A phenylalanine on one of the helices of Protein C10, from Chironomini, lay at the centre of the site considered here, with hydrophobic neighbours close by and charged side chains around the rim. The binder was an antibody Fv. Every structure and every effect on binding described below was computed, not measured.

Target sequence: MSHSINLETTRSILIDILKAITLPENSKRINDAKSASGKETIKFFQNVFPIVMEIQMQVVTKYGFAGREGLVLYEQLVREFENTDQEIARLREQIRQNYLPPMSSGSSPDILI

Starting Fv: VH: EVQLVESGGGLVQPGGSLRLSCAASGFTIIFYAMHWVRQAPGKGLEWVGWIALEIGFTDYADSVKGRFTISADTSKNTAYLQMNSLRAEDTAVYYCARAEKDDWYWGQGTLVTVSS VL: DIQMTQSPSSLSASVGDRVTITCRASQDIGSLLAWYQQKPGKAPKLLIYSDGSLGSGVPSRFSGSGSGTDFTLTISSLQPEDFATYYCQQLDSSPLTFGQGTKVEIK

The two are predicted to dock like this:
Amino acid sequence: MSHSINLETTRSILIDILKAITLPENSKRINDAKSASGKETIKFFQNVFPIVMEIQMQVVTKYGFAGREGLVLYEQLVREFENTDQEIARLREQIRQNYLPPMSSGSSPDILI
Amino acid sequence: EVQLVESGGGLVQPGGSLRLSCAASGFTIIFYAMHWVRQAPGKGLEWVGWIALEIGFTDYADSVKGRFTISADTSKNTAYLQMNSLRAEDTAVYYCARAEKDDWYWGQGTLVTVSS
Amino acid sequence: DIQMTQSPSSLSASVGDRVTITCRASQDIGSLLAWYQQKPGKAPKLLIYSDGSLGSGVPSRFSGSGSGTDFTLTISSLQPEDFATYYCQQLDSSPLTFGQGTKVEIK
């Protein structure tokens, strides 16, 4: 199945995700999960990350990317732009800041791309 | 269908190294915590470590810290366990598991034997 | 690290028996504990989620109870397929430690 989006649509989707994260209901969900997690990194990841992923899925569904499979396809397409567009990379990092732990207690992984 | 397939186990001498692979299909590892758990013959389960790829975190049990490294390759949808300075007590079946909170899906395991 | 102590380490029982296995955490873990069943040569299978609900395909004779430091797995009427080793796992903090296991054998 071929899905394609252009740079302008990709930027719009990322902005919509950031807007959705800042809605009062979603911001409250994220902050409550952060507070409940304390300092434990694995609990922070398990409590906060799924909420942000759910918000992302809700937004990208409006652009034809349904469910977890749709989010995976969307992310693959966005990564192509992220490598060549600094605005896309910046917007992606802003989204990630909502589920990064405030302090790391583990080691950085050796990630192969 | 969700699958996890561990590979790379075998016989290795003490002090040696081995890299295990955990190939995932039916889901994308970036959305989950991926764990390694081992079980020595006739013994119980021992948590080895985890990776949360999207946030760039790993952590390890004290028994393996400094000798084992967990990594992942998103393009192959595969997690890895690099084991260095192996000891006889590292002999075990090694499982990888996908975790979503307390919903753990396990692979079938791969045997590592550390013996002279 | 949170130590998880299971009791007993093994037991012998007959089909139809009520079986009780306990798990004690070295510190308060709230309700963040899961139970697994493992048969020889197989990967562990989730029995009971931390919210007390049963895993997929797990029969209703299995139940879990407890909070804080003391937890119990109960099999109300043991069946032939229930002879296995059972593990608890705490999910409160890293490392996510397991109990030592309880082997349930035919009497």

Numbering runs sequentially along each chain rather than following an antibody scheme. Binder residues are marked VH or VL; unmarked residues are the target's. At the start, the central phenylalanine, Phe45, met VH Ala33, VH Trp50, VH Ala52 and VH Ile55.

Carrying VH Thr28→Ala/Trp50→Ile, the first mutant was predicted to bind far worse than the starting design, the initial running best. The threonine had rested against Val72, while the tryptophan had covered Thr41, Ile42 and Phase45's ring. The mutant could not be placed reliably on the target. Losing the broad indole surface was a plausible cause, although neither mutation was tested alone.

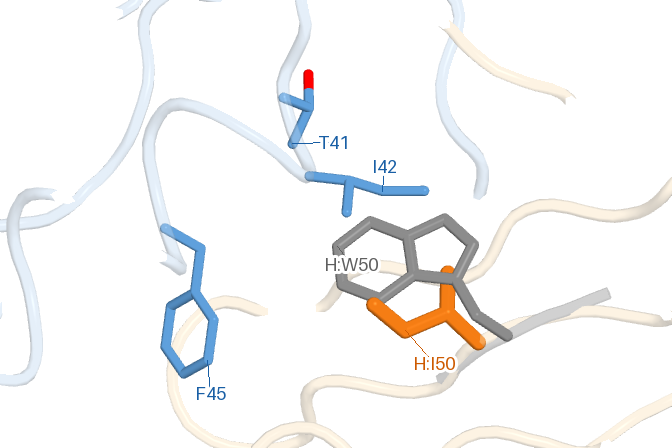
VH Trp50→Ile beside target Thr41, Ile42 and Phe45, with the old side chain gray, the new one orange and target residues blue. Throughout, dashed lines are the polar contacts of just the one model drawn; only those that persist from model to model count as bonds in the text.

In the presence of VH Ile55→Phe, predicted binding was diminished. The isoleucine, in CDR-H2, had nestled among Phe45, Tyr99, Leu100 and Pro101. An aromatic ring might seem suited to such company, but the mutant's position was too uncertain to show what it did there.

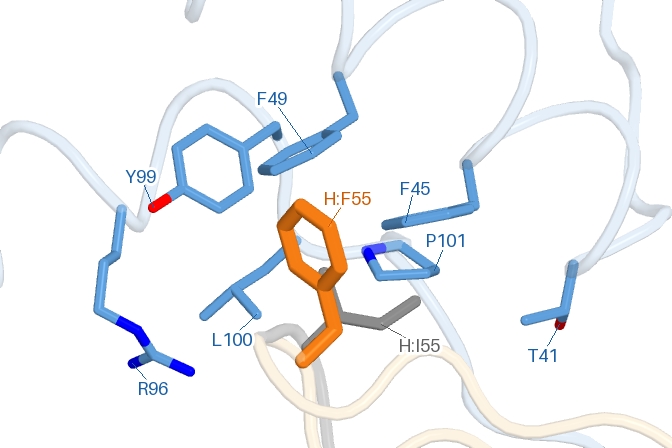
VH Ile55→Phe, laid onto the earlier design's pose, with target Phe45, Tyr99, Leu100 and Pro101.

With VL Ser94→Leu in place, computed binding stayed about level. The serine had only grazed Glu40 and Ile42, whereas leucine made a proper nonpolar contact with Ile42. Elsewhere, VH Glu54 lost a backbone hydrogen bond to Arg96 and VH Ile55 left Leu100, perhaps cancelling the gain. The mutation was not retained.

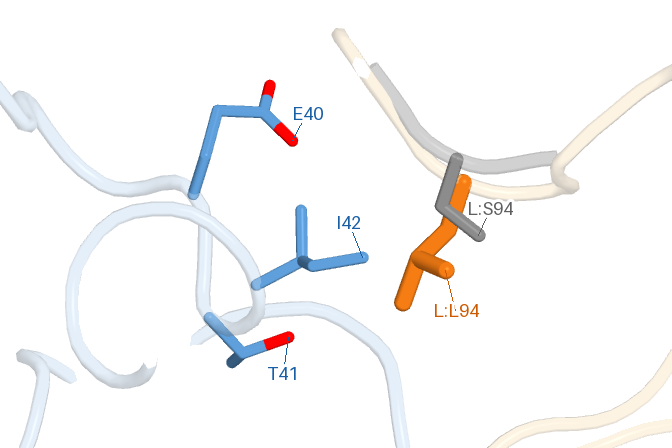
VL Ser94→Leu near target Glu40, Thr41 and Ile42.

Judged against the running best, VH Phe57→Arg/Thr58→Asn with VL Ser93→Glu had a far looser predicted hold. The original residues had touched Thr41, Pro109 and Glu40, respectively, and VH Thr58 had also paired its backbone with that of Ser107. No dependable complex emerged. Replacing a ring with a charge, or setting an acid beside Glu40, could each have been costly.

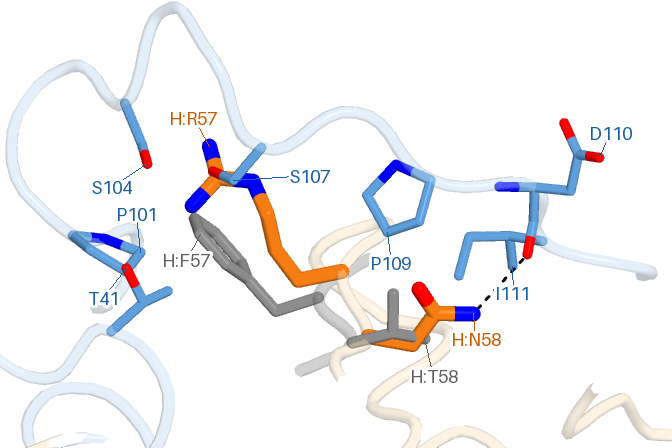
VH Phe57→Arg/Thr58→Asn with target Thr41, Ser107 and Pro109.

VH Ala33→Gly seemed, by computation, to help binding, and this mutant became the running best. The alanine methyl had pressed against Phe45, which glycine scarcely reached. A lost contact does not itself explain a gain, though extra room or flexibility beside the ring may have eased the fit.

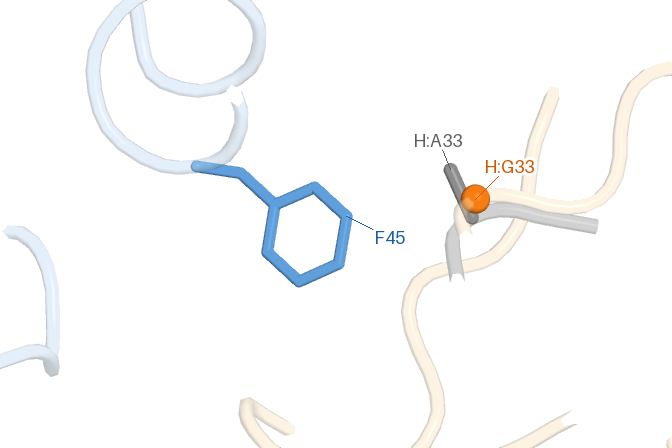
VH Ala33→Gly next to target Phe45.

Between VH Tyr32→Phe with VL Ser93→Gly and the running best, the prediction was roughly a tie, and neither mutation was kept. Removing the tyrosine hydroxyl eliminated a hydrogen bond to Arg68, and the glycine gave up most of the serine's contact with Glu40. Neither interaction appeared essential in this setting.

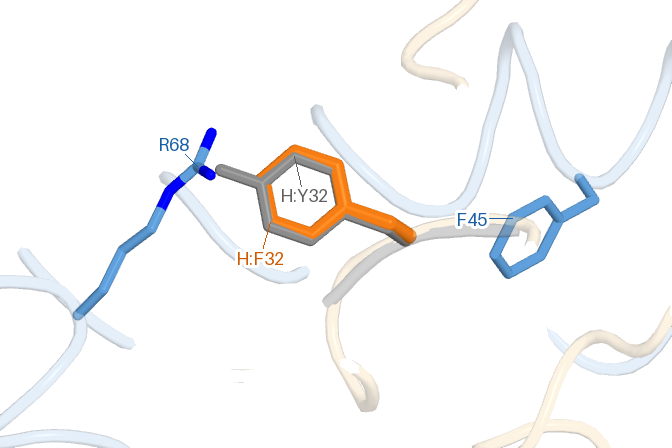
VH Tyr32→Phe near target Phe45 and Arg68.

Carrying VH Ile30→Val/Ile55→Phe and VL Leu96→Lys, the binder was expected to bind far worse, and its orientation became uncertain. VH Ile30 had touched Val72, VH Ile55 had occupied the hollow beside Tyr99, and VL Leu96 had leaned on Ile42. A charged lysine against that isoleucine was a likely liability, but the phenylalanine had already fared poorly alone.

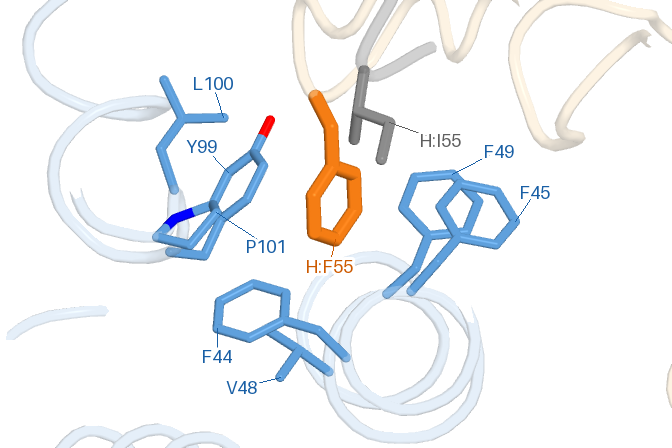
VH Ile55→Phe among target Phe44, Phe45, Val48, Phe49 and Tyr99.

In the presence of VH Ile55→Gln, modelled binding was enhanced, and the mutation was carried forward. Glutamine kept the contacts with Phe45, Tyr99 and Leu100 and exchanged Pro101 for Phe49. VH Phe57 took up Pro101, and VH Glu54 gained a salt bridge to Arg92, although VL Ser93 left Glu40. The flexible side chain, unbranched near the backbone, may have let its neighbours settle more favorably.

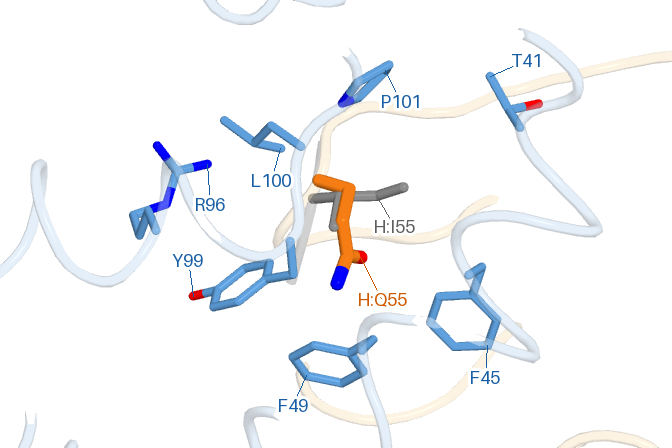
VH Ile55→Gln with target Phe45, Phe49, Tyr99, Leu100 and Pro101.

With VH Phe31→Arg/Phe57→Leu and VL Leu91→Ile in place, predicted binding fell steeply. VH Phe31 had lain across Phe49, Met53, Leu71, Val72 and Glu75; VH Phe57 had met Thr41, Phe45 and Pro101; and the VL Leu91 backbone had hydrogen-bonded to Gln46. The mutant found no convincing placement, possibly because both rings were removed from largely nonpolar surfaces at once.

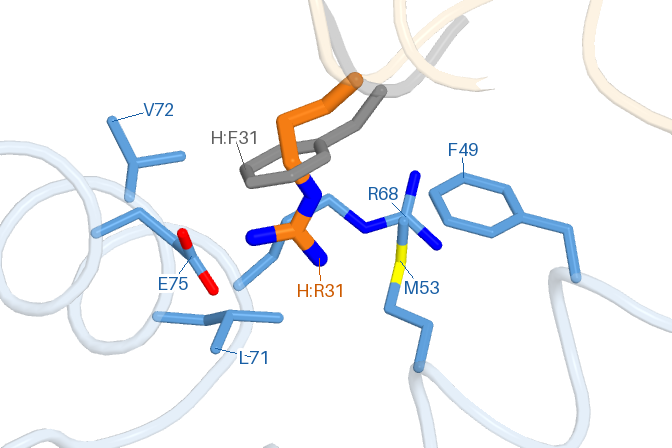
VH Phe31→Arg, laid onto the earlier design's pose, with target Phe49, Met53, Leu71, Val72 and Glu75.

Against the running best, the computed hold of VH Ile30→Thr/Glu100→Asp was far looser. VH position 30 merely brushed Arg79 before and after, but the salt bridge from VH Glu100 to Arg68 disappeared. The Fv shifted, losing contacts with Val72, Ile111 and Arg96. Aspartate, shorter by a methylene, probably lacked the reach, although the pairing left that unproven.

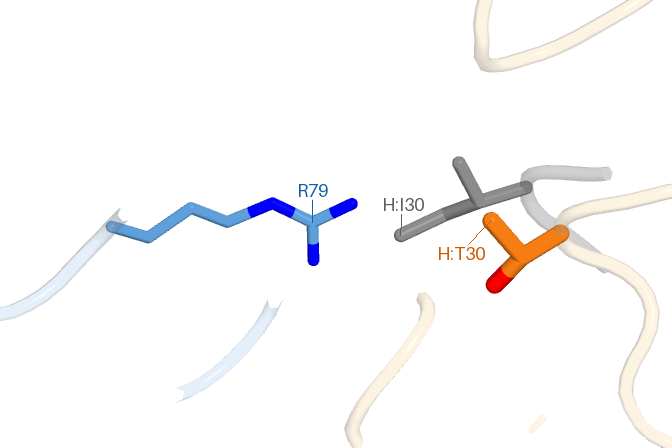
VH Ile30→Thr beside target Arg79.

VH Gln55→Phe seemed, in the calculation, to hurt binding greatly. The ring preserved the glutamine's contacts and added Phe44 and Val48, and VL Ser93 regained Glu40. However, VH Glu54 lost both its Arg92 salt bridge and its backbone hydrogen bond to Arg96. Fuller packing may have come at the expense of the adjacent polar anchor.

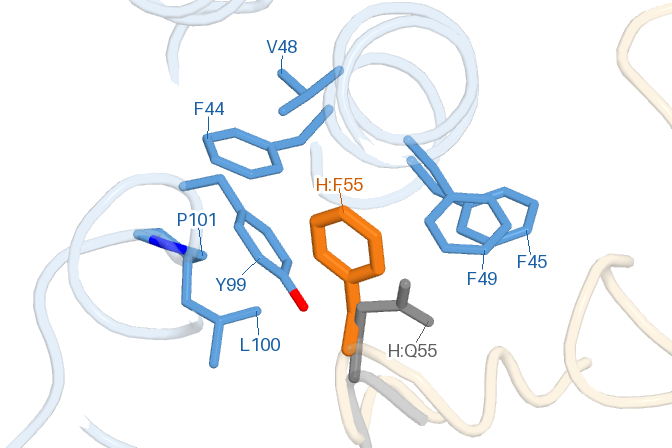
VH Gln55→Phe among target Phe44, Phe45, Val48, Phe49, Tyr99 and Leu100.

For VL Leu32→Asp/Ser94→Leu versus the running best, the predicted advantage went to the mutant, which took its place. VL Leu32 had made no lasting contact, whereas aspartate formed a salt bridge with Lys43. VL Leu94 engaged Ile42 as VL Leu96 released it, and VH Leu53 drew back from Ile111. Since VL Leu94 alone had been neutral in the starting design, the new charge pair was the likelier contributor, though it was never isolated.

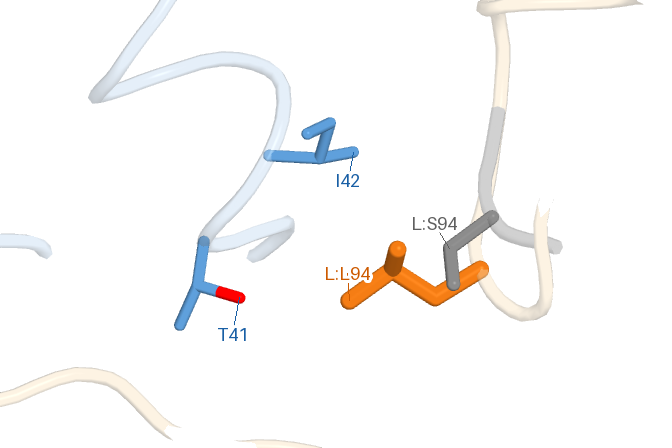
VL Ser94→Leu near target Thr41 and Ile42.

Carrying VH Gln55→Phe, this updated binder was predicted to bind worse than the running best. The ring again reached Phe44 and Val48, while VH Glu54 lost its backbone hydrogen bond to Arg96 and its packing against Tyr99. Gains elsewhere, including a hydrogen bond from VH Tyr32 to Arg68, apparently did not compensate.

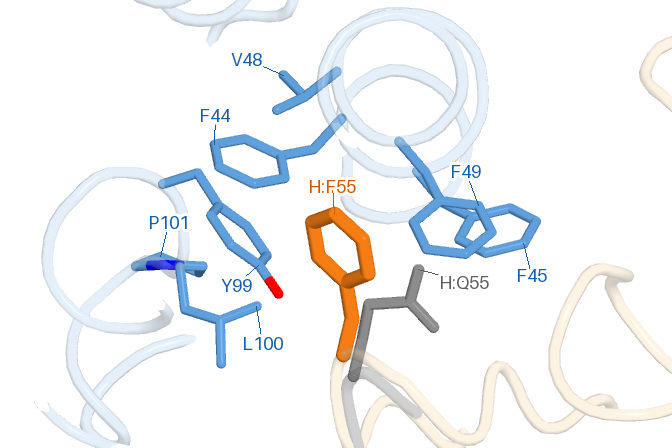
VH Gln55→Phe with target Phe44, Phe45, Val48, Phe49 and Tyr99.

In the presence of VH Phe31→Glu/Leu53→Tyr, computed binding was greatly diminished. The glutamate formed a salt bridge with Arg68 and still touched Met53 and Val72, but abandoned Phe49, Leu71 and Glu75. VH position 53 only traded a glancing contact with Ile111 for one with Ile113. The ion pair was probably a poor substitute for buried aromatic surface.

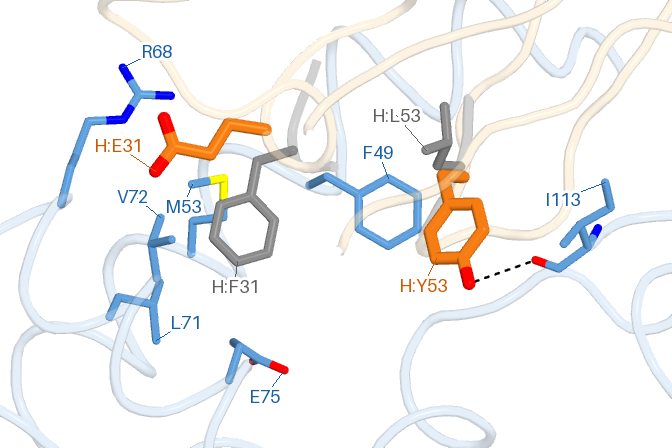
VH Phe31→Glu/Leu53→Tyr with target Met53, Arg68, Leu71, Val72 and Ile113.

With VH Gly33→Ala/Gln55→Phe/Ala99→Gly in place, predicted binding rose, and all three mutations were kept. The restored alanine met Phe45 again, while VH position 99, which had skimmed that ring, withdrew. VH Phe55 gained Phe44 and Val48 and relinquished Phe49 and Leu100; this time VH Glu54 held both Arg92 and Arg96. CDR-H1 moved away from Leu71 and Val72 toward Glu75 and Arg79. VH Ala33 had not sufficed to accommodate VH Phe55 in the starting design, so VH Gly99 may have supplied the room, but no mutant separated their contributions.

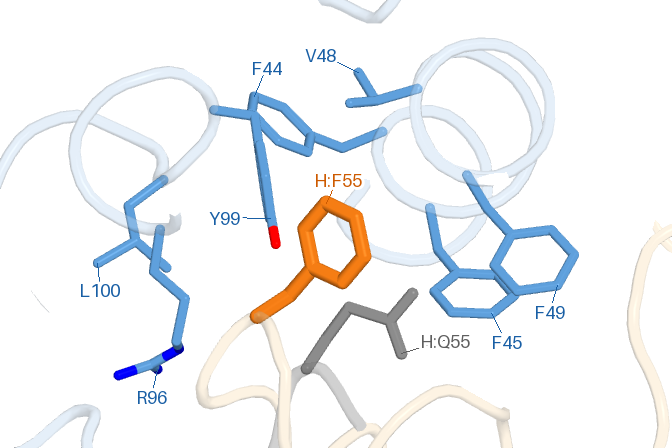
VH Gln55→Phe among target Phe44, Phe45, Val48, Arg96 and Tyr99.

This mutant was the best overall and was predicted to bind far better than the starting design, with a confidently modelled interface. Its net differences were VH Ile55→Phe/Ala99→Gly and VL Leu32→Asp/Ser94→Leu.

Final Fv: VH: EVQLVESGGGLVQPGGSLRLSCAASGFTIIFYAMHWVRQAPGKGLEWVGWIALEFGFTDYADSVKGRFTISADTSKNTAYLQMNSLRAEDTAVYYCARGEKDDWYWGQGTLVTVSS VL: DIQMTQSPSSLSASVGDRVTITCRASQDIGSDLAWYQQKPGKAPKLLIYSDGSLGSGVPSRFSGSGSGTDFTLTISSLQPEDFATYYCQQLDSLPLTFGQGTKVEIK

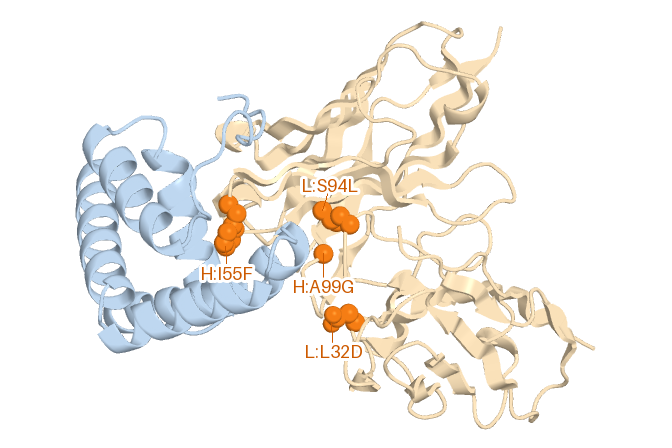
The final complex, with the target pale blue, the binder pale orange and side chains that differ from the start as orange spheres.

The predictions favored aromatic cover for the target's hydrophobic surface: VH Trp50 and VH Phe57 around Thr41 and Phe45, and VH Phe31 against Met53. Small residues at VH positions 33 and 99 suited the space near Phe45. VH position 55 accepted glutamine, whereas phenylalanine prospered only alongside VH Ala33 and VH Gly99, with the neighbouring polar contacts intact. At the rim, the favored designs set acids against basic residues, VH Glu54 against Arg92 and Arg96 and VL Asp32 against Lys43, and kept a leucine beside Ile42. They also retained the full length of VH Glu100, which finally lay against Phe45 and Phe49 rather than Arg68. The changes to avoid, though mostly tested in combination, were shrinking the interface aromatics, placing charges on nonpolar patches, and adding bulk that dislodged VH Glu54.